# Redesigning a minibinder against an Enterobacterales peptidase, one step at a time

The target is a peptidase from Enterobacterales, and the sequence used may be just one domain of it. The binder is an 84-residue minibinder. Nothing here comes from the lab: the structures are predicted, and each effect is called from how a structure prediction model rates the interface.

Target sequence: MAFQSPASNYAEKRIDFANLVSLSPHSTYVWECTSDYPACGILKGSLLAVDRSLLPKHGNLVIASVHDELVIRRLLLTPAPALQTLTGKCIITPIKEGNESPIWGVIAYALTDLAGLGFSQIESTALDLPNE

Starting binder sequence: SNQRLLLEIEFNYLKVEELDAGDGWIIKVKDGIVQLYLGDEMIMFAFINDLEDGEEVVYESEEYDIVAEIDKEEKTITLRVYEN

Predicted starting complex, target first:
């Protein structure tokens, strides 16, 4: 989206994360992550943009209901629909046919504070970690 | 909860492609995935590369919890299926 072009040399363009990402404001929620998932670039305190309008795809990180708690999981669709834990023991929880989808929303983006600058106060939801 | 053990079976995951584990249980290993069937229904699957040495819960559902114990030196997996 932020492409350098000849026209960019004549006009100042604001570089802004909102201009770099595709967010659906009526379906996107911000969640604060309470644990580390470093292989996914998510650390404790990271802000997650969770979009409830996205169609979940195989390999997506999702917020899902497992044992009546909302947690972060990886969606698997092959060989069968399931939710997989991201860290610790690799636990697979099947998604049953005929039940309401356990998926609350797809994690579209993560913003991780690497310099310790903090984020402005926004509504956040603490995520329960998978027990390890 | 109290769980009943329905199946306990050990197999070499590099040599087995399909194993009749008895009582309608069938184990299939393909493309690094271990699958457990009851008749024609897939009950569980797990990615072998995601298993760590020792015993761990690898599958949870309303009907079954499944524990795998991998021994990477011997190239074996022991599956234990518990009824919920």
């Amino acid at each position: 989206m932020a492409f350098q072009s000849p026209a960019s040399n004549y006009a100042e363009k604001r570089i802004d994360f909102a201009n770099l990402v595709s967010l659906s404001p009526h379906s996107t929620y911000v969640w604060e992550c309470t644990s580390d998932y470093p292989a996914c670039g998510i650390l404790k305190g990271s802000l997650l943009a969770v979009d409830r309008s996205l169609l979940p795809k195989h390999g997506n990180l999702v917020i899902a209901s497992v044992h009546d708690e909302l947690v972060i999981r990886r969606l698997l669709l092959t060989p069968a629909p399931a939710l997989q834990t991201l860290t610790g023991k690799c636990i697979i929880t099947p998604i049953k046919e005929g039940n309401e989808s356990p998926i609350w929303g797809v994690i579209a983006y993560a913003l991780t504070d690497l310099a310790g600058l903090g984020f402005s106060q926004i509504e956040s939801t603490a995520l329960d970690l998978p027990n390890e | 909860s109290n769980q009943r053990l329905l199946l306990e079976i050990e197999f070499n995951y590099l040599k087995v492609e399909e194993l009749d584990a008895g009582d309608g249980w069938i184990i299939k290993v393909k493309d690094g995935i271990v699958q457990l069937y009851l008749g024609d229904e897939m009950i569980m699957f797990a990615f072998i590369n995601d298993l760590e040495d020792g015993e761990e819960v690898v599958y949870e559902s309303e009907e079954y919890d499944i524990v795998a114990e991998i021994d990477k030196e011997e190239k074996t997996i022991t599956l234990r299926v518990y009824e919920n």

The starting design lays two neighboring strands and a loop against the target. On strand 5, the binder's Phe45 covers target residues Leu76, Pro79, Ala80, Ala82 and Ile92, while Phe47 reaches Leu76 and Ile92. Binder residues Ile33 and Met42 both rest on target Pro79. Asp50, in a loop, hydrogen-bonds to target Gln84 and sits against Cys90.

The other half of the contact comes from strand 6 and the loop after it. Val58 and Glu60 each pair through their backbones with target Ile92. The side chain of Tyr59 lies on Ile92 and Pro94, Glu60 also contacts Ile91, and Ser61 touches Pro94. So the surface to match is mostly nonpolar, with polar spots at its edges.

Each step below is compared with the baseline, meaning the best design so far.

## 1. p.Ile33Trp, p.Phe45Leu and p.Ser61Ile

All three binder positions touch the target: Ile33 on Pro79, Phe45 across the patch from Leu76 to Ala82 plus Ile92, and Ser61 on Pro94. The step enlarges the first, shrinks the second and makes the third greasy.

Together, the three changes are predicted to weaken binding to the target by a wide margin, so the baseline stays as it is. The model gives no trustworthy placement for the new side chains. Leu is smaller than Phe and has no ring, so poorer cover of the nonpolar patch may contribute, but the step cannot separate the three.

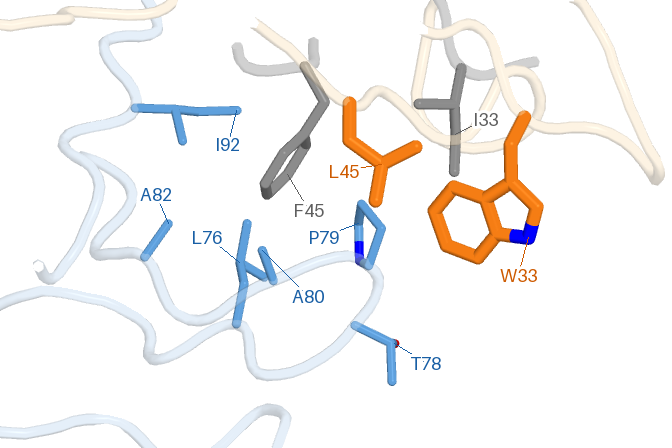
Close-up of p.Phe45Leu and p.Ile33Trp near target Leu76, Thr78, Pro79, Ala80, Ala82 and Ile92, with the old side chains gray, the new ones orange and the target blue. Each close-up shows one of several predicted models, with close polar atoms joined by dashes; only those that persist from model to model count as bonds in the text.

## 2. p.Phe47Leu, p.Val58Trp and p.Glu60Leu

Phe47 lies on target Leu76 and Ile92. Val58 pairs with Ile92 through its backbone, as does Glu60, which also touches Ile91.

Against the baseline, this trio is predicted to leave the binder a far poorer binder, and it is dropped. Again the modelled pose is too uncertain to read contacts from. Trp is much larger than Val, which may crowd the strand pairing, but any of the three could be responsible.

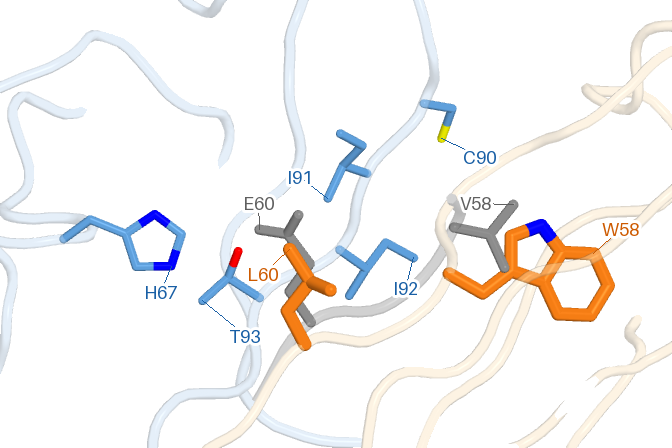
Close-up of p.Glu60Leu and p.Val58Trp, laid onto the earlier design's pose, near target His67, Cys90, Ile91, Ile92 and Thr93.

## 3. p.Glu60Leu

This step takes one change from the previous trio and tests it alone. Glu60 still touches target Ile91 and pairs with Ile92 through its backbone.

With p.Glu60Leu, the binder is expected to bind much less tightly, and the baseline is kept. No reliable contacts can be read for Leu60. The likely problem is the loss of a polar, charged end in exchange for a greasy one. Since this change alone is enough for a large predicted loss, step 2 says little about positions 47 and 58.

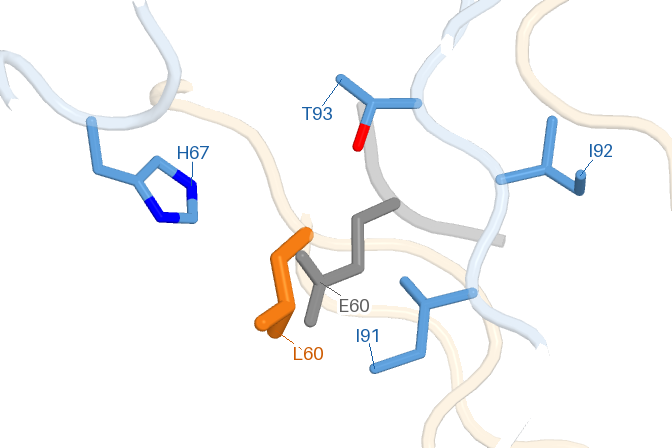
Close-up of p.Glu60Leu near target His67, Ile91, Ile92 and Thr93.

## 4. p.Tyr59Phe

Tyr59 is on strand 6, with its ring on target Ile92 and Pro94. The change removes only the hydroxyl.

p.Tyr59Phe is predicted to strengthen binding to the target, and it becomes the new baseline. Phe59 keeps both contacts. Elsewhere, binder Glu56 gains a salt bridge with target Lys89, Val57 meets Cys90 and Val58 meets Lys89, while Phe45 and Phe47 let go of Ile92 and Asp50 lets go of Cys90. A plausible reason is that a ring without a hydroxyl better suits nonpolar Ile92 and Pro94.

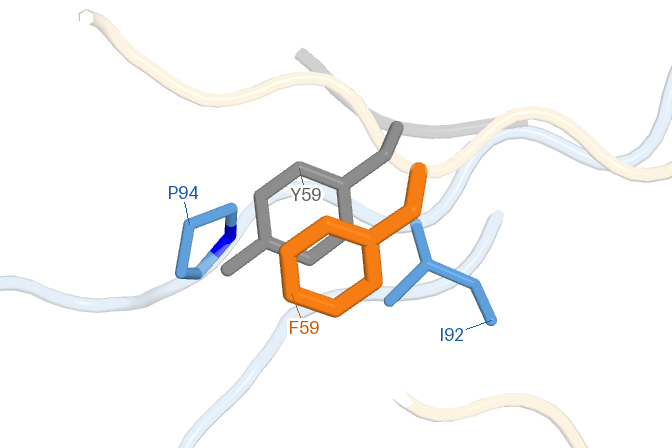
Close-up of p.Tyr59Phe near target Ile92 and Pro94.

## 5. p.Phe47His and p.Glu60Gln

In the current baseline, Phe47 touches only target Leu76. Glu60 contacts Ile91 and keeps its backbone pairing with Ile92. One change swaps a greasy ring for a polar one; the other removes a charge but stays polar.

Against the baseline, the pair is predicted to leave the binder a better binder, so both changes are carried forward. His47 now hydrogen-bonds to the backbone of target Thr78, something a Phe side chain cannot do, and that may help. Gln60 keeps the contacts Glu60 had. The two are not tested apart, so neither gets sole credit.

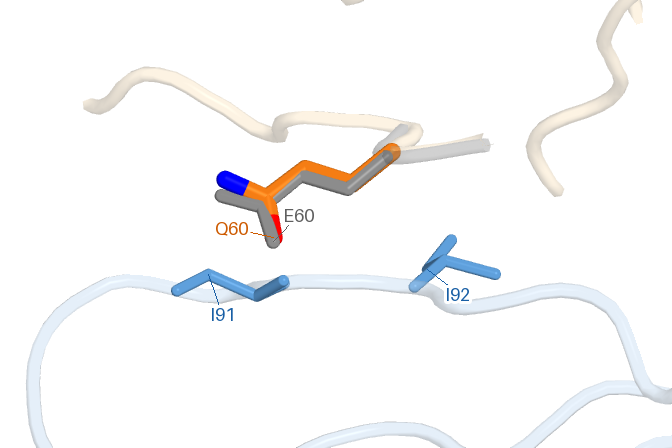
Close-up of p.Glu60Gln near target Ile91 and Ile92.

## 6. p.Ile33Trp, p.His47Ser and p.Phe59Glu

Ile33 sits on target Pro79, His47 hydrogen-bonds to the backbone of Thr78, and Phe59 lies on Ile92 and Pro94.

With these three changes, the binder is expected to bind much less tightly, and the baseline does not move. The contacts of the new residues cannot be read with any confidence. Placing a charged Glu against nonpolar Ile92 and Pro94 is a likely contributor, though the other two changes may matter as well.

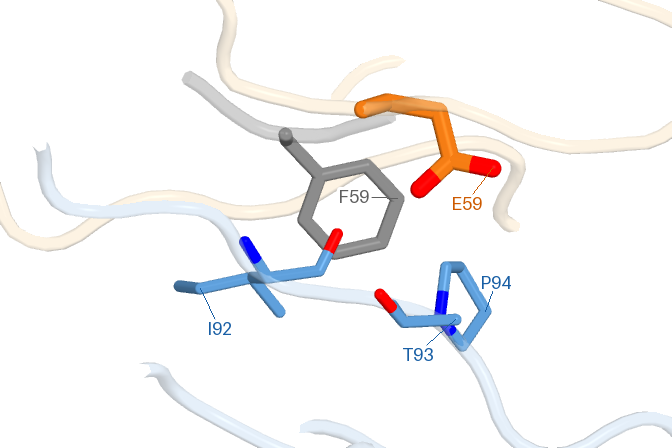
Close-up of p.Phe59Glu near target Ile92, Thr93 and Pro94.

## 7. p.Asp50Glu

Asp50 is the loop residue that hydrogen-bonds to target Gln84. Glu has the same charge on a longer side chain.

p.Asp50Glu is predicted to weaken binding to the target, a plain loss rather than a collapse, and Asp50 stays in the baseline. Glu50 makes only marginal contact with Gln84. With the charge unchanged, the extra length is the natural suspect.

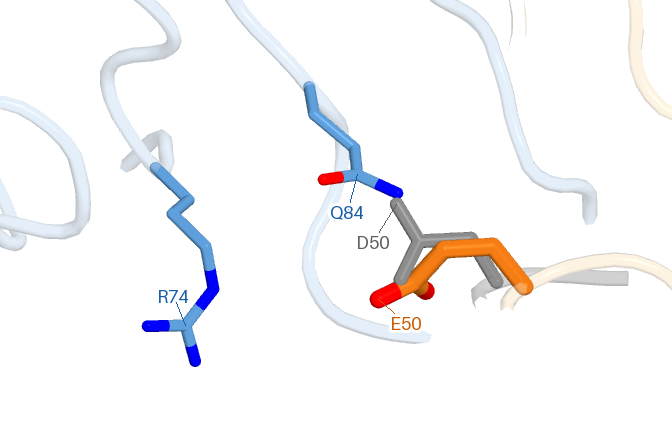
Close-up of p.Asp50Glu near target Arg74 and Gln84.

## 8. p.Glu74Lys

Glu74 is in a loop that makes no lasting contact with the target. The change reverses its charge.

Against the baseline, p.Glu74Lys is predicted to leave the binder a better binder, and it is carried forward. Lys74 does not make lasting contact with the target either, so the contacts offer no explanation for the gain.

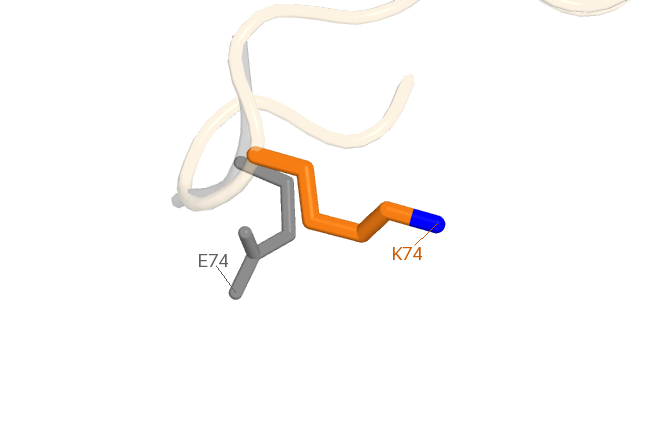
Close-up of p.Glu74Lys, where no target residue is close enough to be drawn.

## 9. p.Glu56Leu, p.Phe59Leu and p.Gln60Asn

Glu56 forms a salt bridge with target Lys89. Phe59 covers Ile92 and Pro94, and Gln60 touches Ile91 while its backbone pairs with Ile92.

With this trio, the binder is expected to bind far less tightly, so none of it is kept. The model is unsure where the new side chains go. Leu59 has no aromatic ring to lay on Ile92 and Pro94, which may be part of the trouble, but the three changes are confounded.

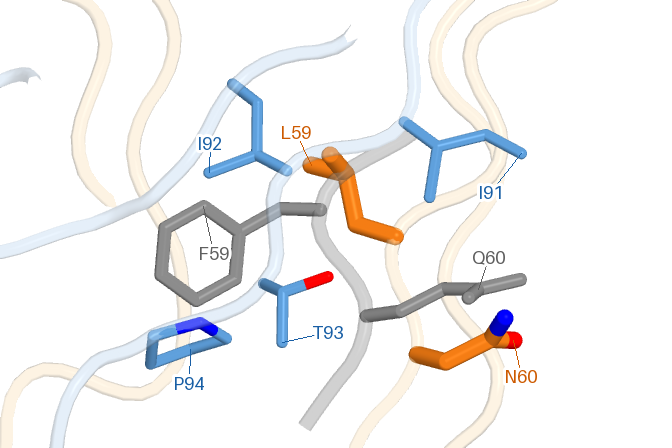
Close-up of p.Gln60Asn and p.Phe59Leu near target Ile91, Ile92, Thr93 and Pro94.

## 10. p.Phe59Tyr

This step puts the hydroxyl back at position 59, where Phe lies on target Ile92 and Pro94.

p.Phe59Tyr is predicted to weaken binding to the target severely, and Phe59 remains in the baseline. No dependable pose emerges for Tyr59. The direction agrees with step 4: an added polar group probably suits this nonpolar spot poorly. The size of the drop is harder to explain, since the starting design carried Tyr here.

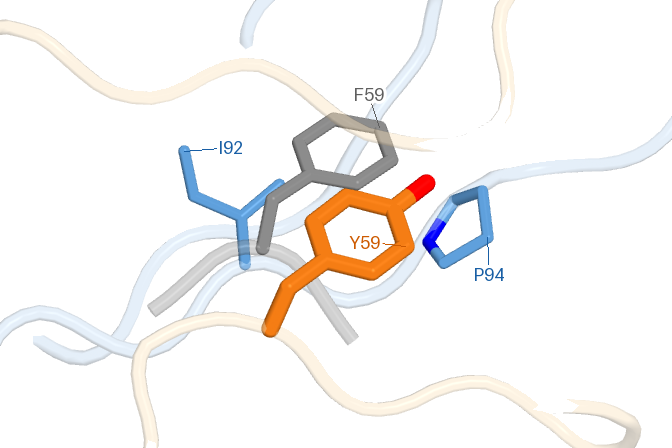
Close-up of p.Phe59Tyr near target Ile92 and Pro94.

## 11. p.Asp50Ser

Back to the loop residue that hydrogen-bonds to target Gln84. Ser is smaller than Asp and uncharged.

Against the baseline, p.Asp50Ser is predicted to leave the binder essentially unchanged, so the baseline keeps Asp50. Ser50 has only a glancing contact with Gln84, much like Glu50 in step 7, yet the prediction hardly moves. Losing the hydrogen bond therefore does not by itself account for the drop with Glu, and excess length remains the better guess.

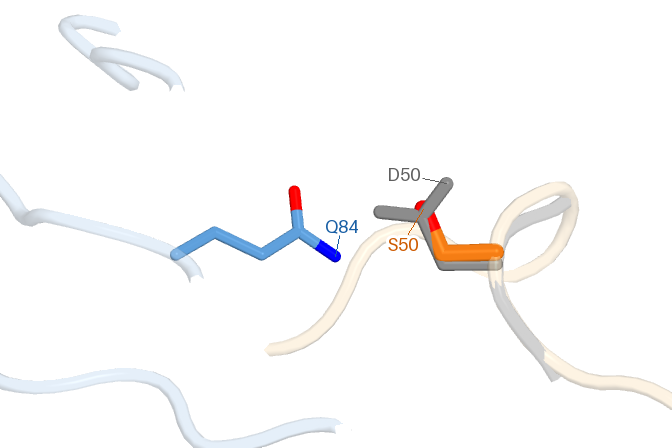
Close-up of p.Asp50Ser near target Gln84.

## 12. p.Gln60Phe and p.Glu63Thr

Gln60 touches target Ile91 and pairs with Ile92 through its backbone. Glu63, further along the loop, has no lasting target contact.

With both changes, the binder is expected to bind much less tightly, and the baseline is retained. Phe60 keeps the contacts of Gln60, and Thr63 makes none. The one recorded loss is between binder Ser61 and target Pro94, which seems too little to explain so large an effect. A bulky aromatic in place of a polar chain may be the cause, but the pair is not separated here.

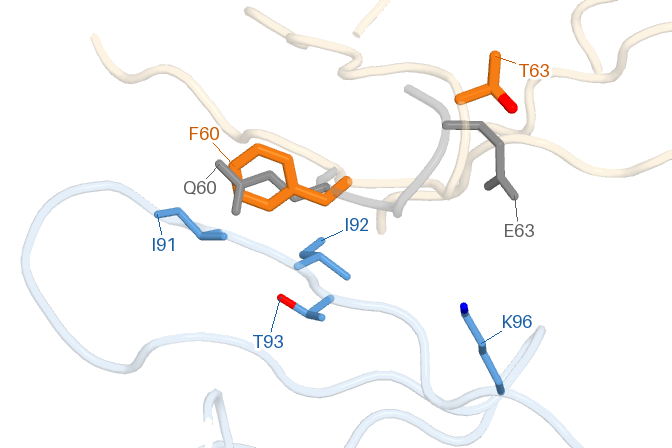
Close-up of p.Gln60Phe and p.Glu63Thr near target Ile91, Ile92, Thr93 and Lys96.

## 13. p.Glu63Asp

Glu63 has no lasting contact with the target, and Asp keeps its charge on a shorter chain.

p.Glu63Asp is predicted to leave binding to the target about the same, and the baseline keeps Glu63. Asp63 makes no lasting contact either. Neighboring Glu62 loses its packing against target Lys96, with little apparent consequence. A conservative change at a position off the interface would be expected to do little.

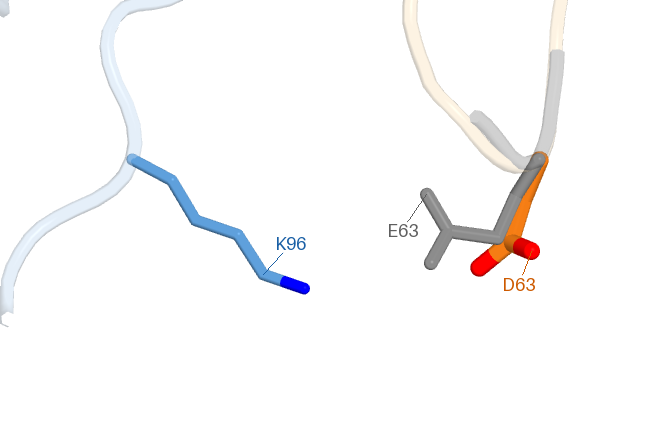
Close-up of p.Glu63Asp near target Lys96.

## 14. p.Gln35Arg, p.Phe45Met and p.Gln60Val

Gln35 only grazes target Pro79. Phe45 covers Leu76, Pro79, Ala80 and Ala82, and Gln60 has its usual contacts with Ile91 and Ile92.

Against the baseline, this trio is predicted to leave the binder a far poorer binder, and it is set aside. The new side chains have no pose worth interpreting. Val60 gives up the polar group at position 60, as Leu did in step 3, so it is a reasonable suspect, though not an isolated one.

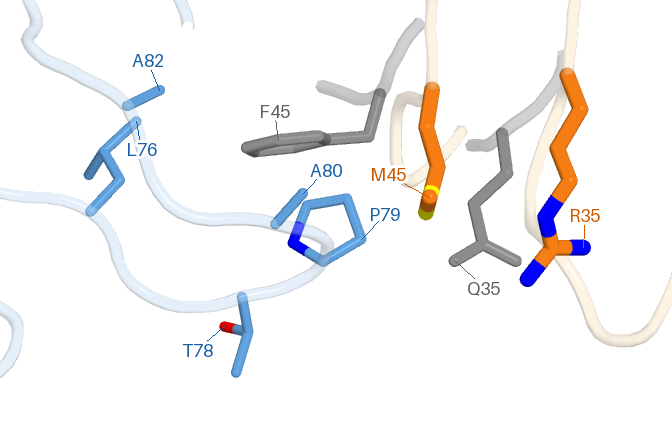
Close-up of p.Phe45Met and p.Gln35Arg near target Leu76, Thr78, Pro79, Ala80 and Ala82.

## 15. p.Ile9Glu, p.Gly32Asn and p.Gln60Glu

Ile9 and Gly32 have no lasting target contact. Gln60 touches Ile91 and pairs with Ile92, and this change restores the Glu of the starting design.

With these three changes, the binder is expected to bind more tightly, and all of them enter the baseline. Glu60 now hydrogen-bonds to target His67 and Thr93, besides touching Ile91 and Thr93 and keeping its backbone pairing. Binder Gln35 gains Pro79, His47 gains Leu76 and Asp50 packs against Gln84, while Val57, Ser61 and Glu62 each give up some packing. The new polar contacts of Glu60 may help, but positions 9 and 32 changed too, and their share is unknown.

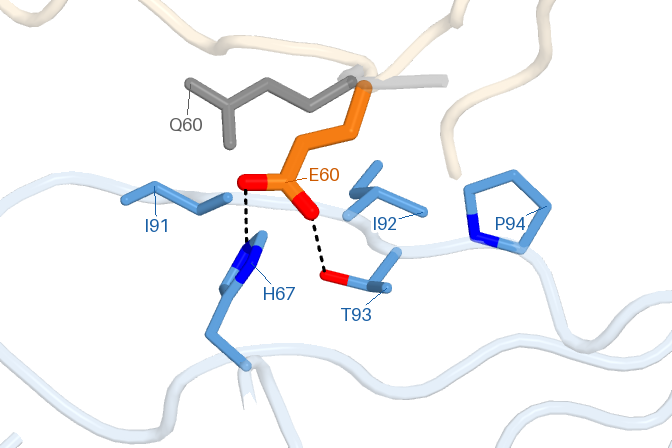
Close-up of p.Gln60Glu near target His67, Ile91, Ile92, Thr93 and Pro94.

## 16. p.Glu60Tyr

Glu60 now holds target His67 and Thr93 by hydrogen bonds, touches Ile91 and pairs with Ile92 through its backbone.

p.Glu60Tyr is predicted to weaken binding to the target greatly, so Glu60 stays. Tyr60 keeps the packing and the backbone pairing but loses the hydrogen bonds to His67 and Thr93. Binder Ile33, Gln35 and Asp50 also lose packing, despite a regained salt bridge from Glu56 to Lys89. A large ring is probably a poor substitute for a compact, charged chain here.

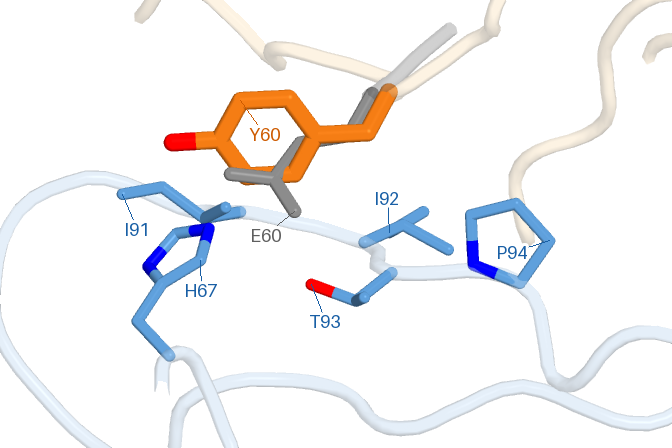
Close-up of p.Glu60Tyr near target His67, Ile91, Ile92, Thr93 and Pro94.

## 17. p.Ile33Asn and p.Phe59Met

Ile33 sits on target Thr78 and Pro79, and Phe59 on Ile92 and Pro94.

Against the baseline, the pair is predicted to leave the binder a much poorer binder, and neither change is adopted. Met59 still reaches Ile92 and Pro94, but Asn33 has only slight contact with Pro79. Gln35 and His47 lose packing, and Asp50 loses its hydrogen bond to Gln84. Polar Asn is likely a weaker partner for Pro79 than Ile, though the share of each change is unresolved.

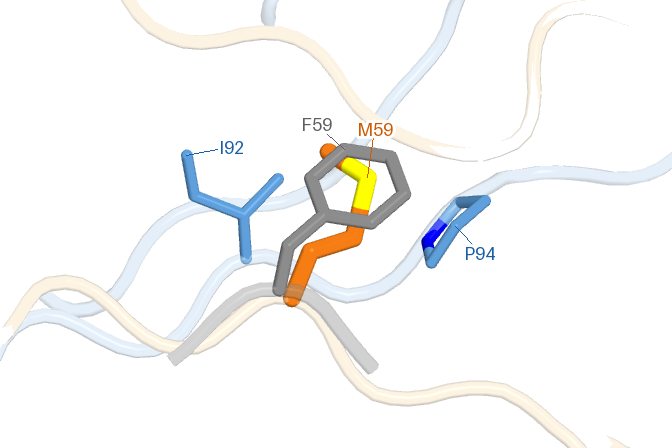
Close-up of p.Phe59Met near target Ile92 and Pro94.

## 18. p.Glu60Phe

Phe at position 60 is now tried alone, replacing the Glu that hydrogen-bonds to target His67 and Thr93.

With p.Glu60Phe, the binder is expected to bind far less tightly, and the baseline holds. Phe60 keeps Ile91 and the backbone pairing with Ile92 but loses all contact with His67 and Thr93. Ile33 and Gln35 also lose some packing. Phe has no polar group to replace those hydrogen bonds, which probably contributes.

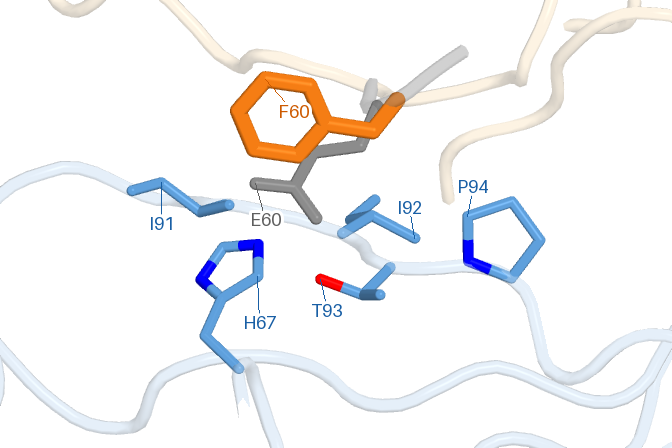
Close-up of p.Glu60Phe near target His67, Ile91, Ile92, Thr93 and Pro94.

## 19. p.Phe45Met, p.Glu56Asp and p.Glu62Arg

Phe45 covers target Leu76, Pro79, Ala80 and Ala82. Glu56 has only slight contact with Lys89 and Cys90, and Glu62 forms a salt bridge with Lys96.

Together, these changes are predicted to weaken binding to the target by a large margin, and the baseline stands. No contacts can be assigned reliably. Arg62 would set positive charge near positive Lys96, a likely source of repulsion, but the other two changes cannot be excluded.

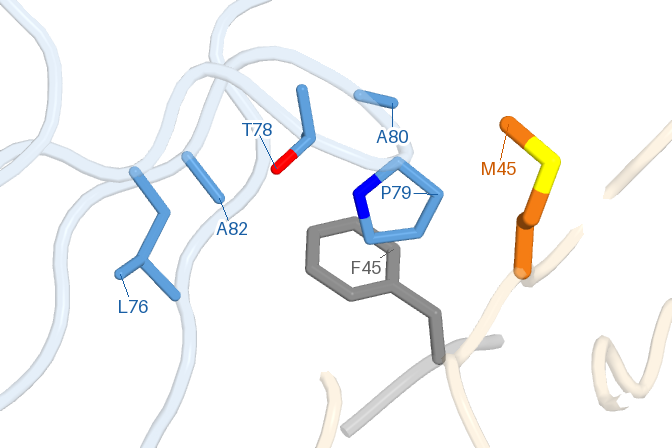
Close-up of p.Phe45Met near target Leu76, Thr78, Pro79, Ala80 and Ala82.

## The best design and what this target wants

The best design is the baseline set at step 15, predicted to be a far better binder than the start. It differs by p.Ile9Glu, p.Gly32Asn, p.Phe47His, p.Tyr59Phe and p.Glu74Lys; position 60 went to Gln and came back to Glu.

Final binder sequence: SNQRLLLEEEFNYLKVEELDAGDGWIIKVKDNIVQLYLGDEMIMFAHINDLEDGEEVVFESEEYDIVAEIDKEKKTITLRVYEN

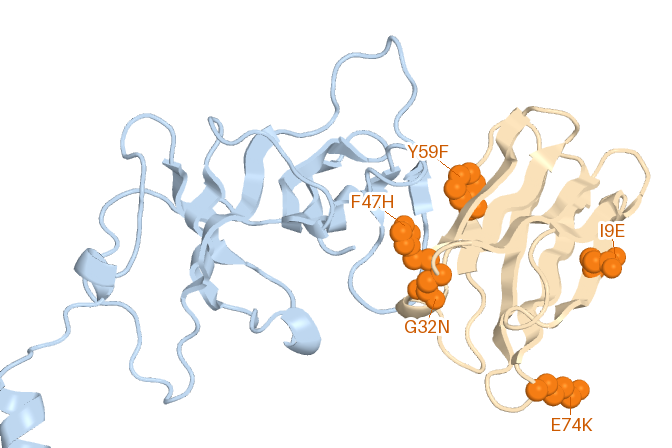
The whole final complex, with the target pale blue, the binder pale orange and the side chains that differ from the start shown as orange spheres.

The clearest lesson is at binder position 59. The predictions favor Phe against target Ile92 and Pro94: Tyr loses in both directions of the swap, and Glu, Leu and Met all appear only in losing combinations.

Position 60 favors a compact polar chain. Leu, Tyr and Phe each cost a lot on their own, while Glu and Gln both occur in improved designs. Glu adds hydrogen bonds to His67 and Thr93 in the best one. Polarity alone may not be enough, since Asn fails, though only in company.

Around target Leu76 to Ala82, the predictions favor keeping Phe45 and Ile33 as nonpolar cover. Their replacements were never tested alone, so this is a tendency rather than a proof. His47 looks useful for its hydrogen bond to the Thr78 backbone, with the same caution.

At position 50, a short side chain is favored: Asp and Ser come out about equal, and Glu is worse. Near Lys96, keeping the negative charge of Glu62 is sensible, though its reversal was tried only alongside other changes.

Finally, p.Glu74Lys shows that a residue off the interface can shift the prediction without any visible contact to explain it. Such gains deserve the most caution until someone measures binding.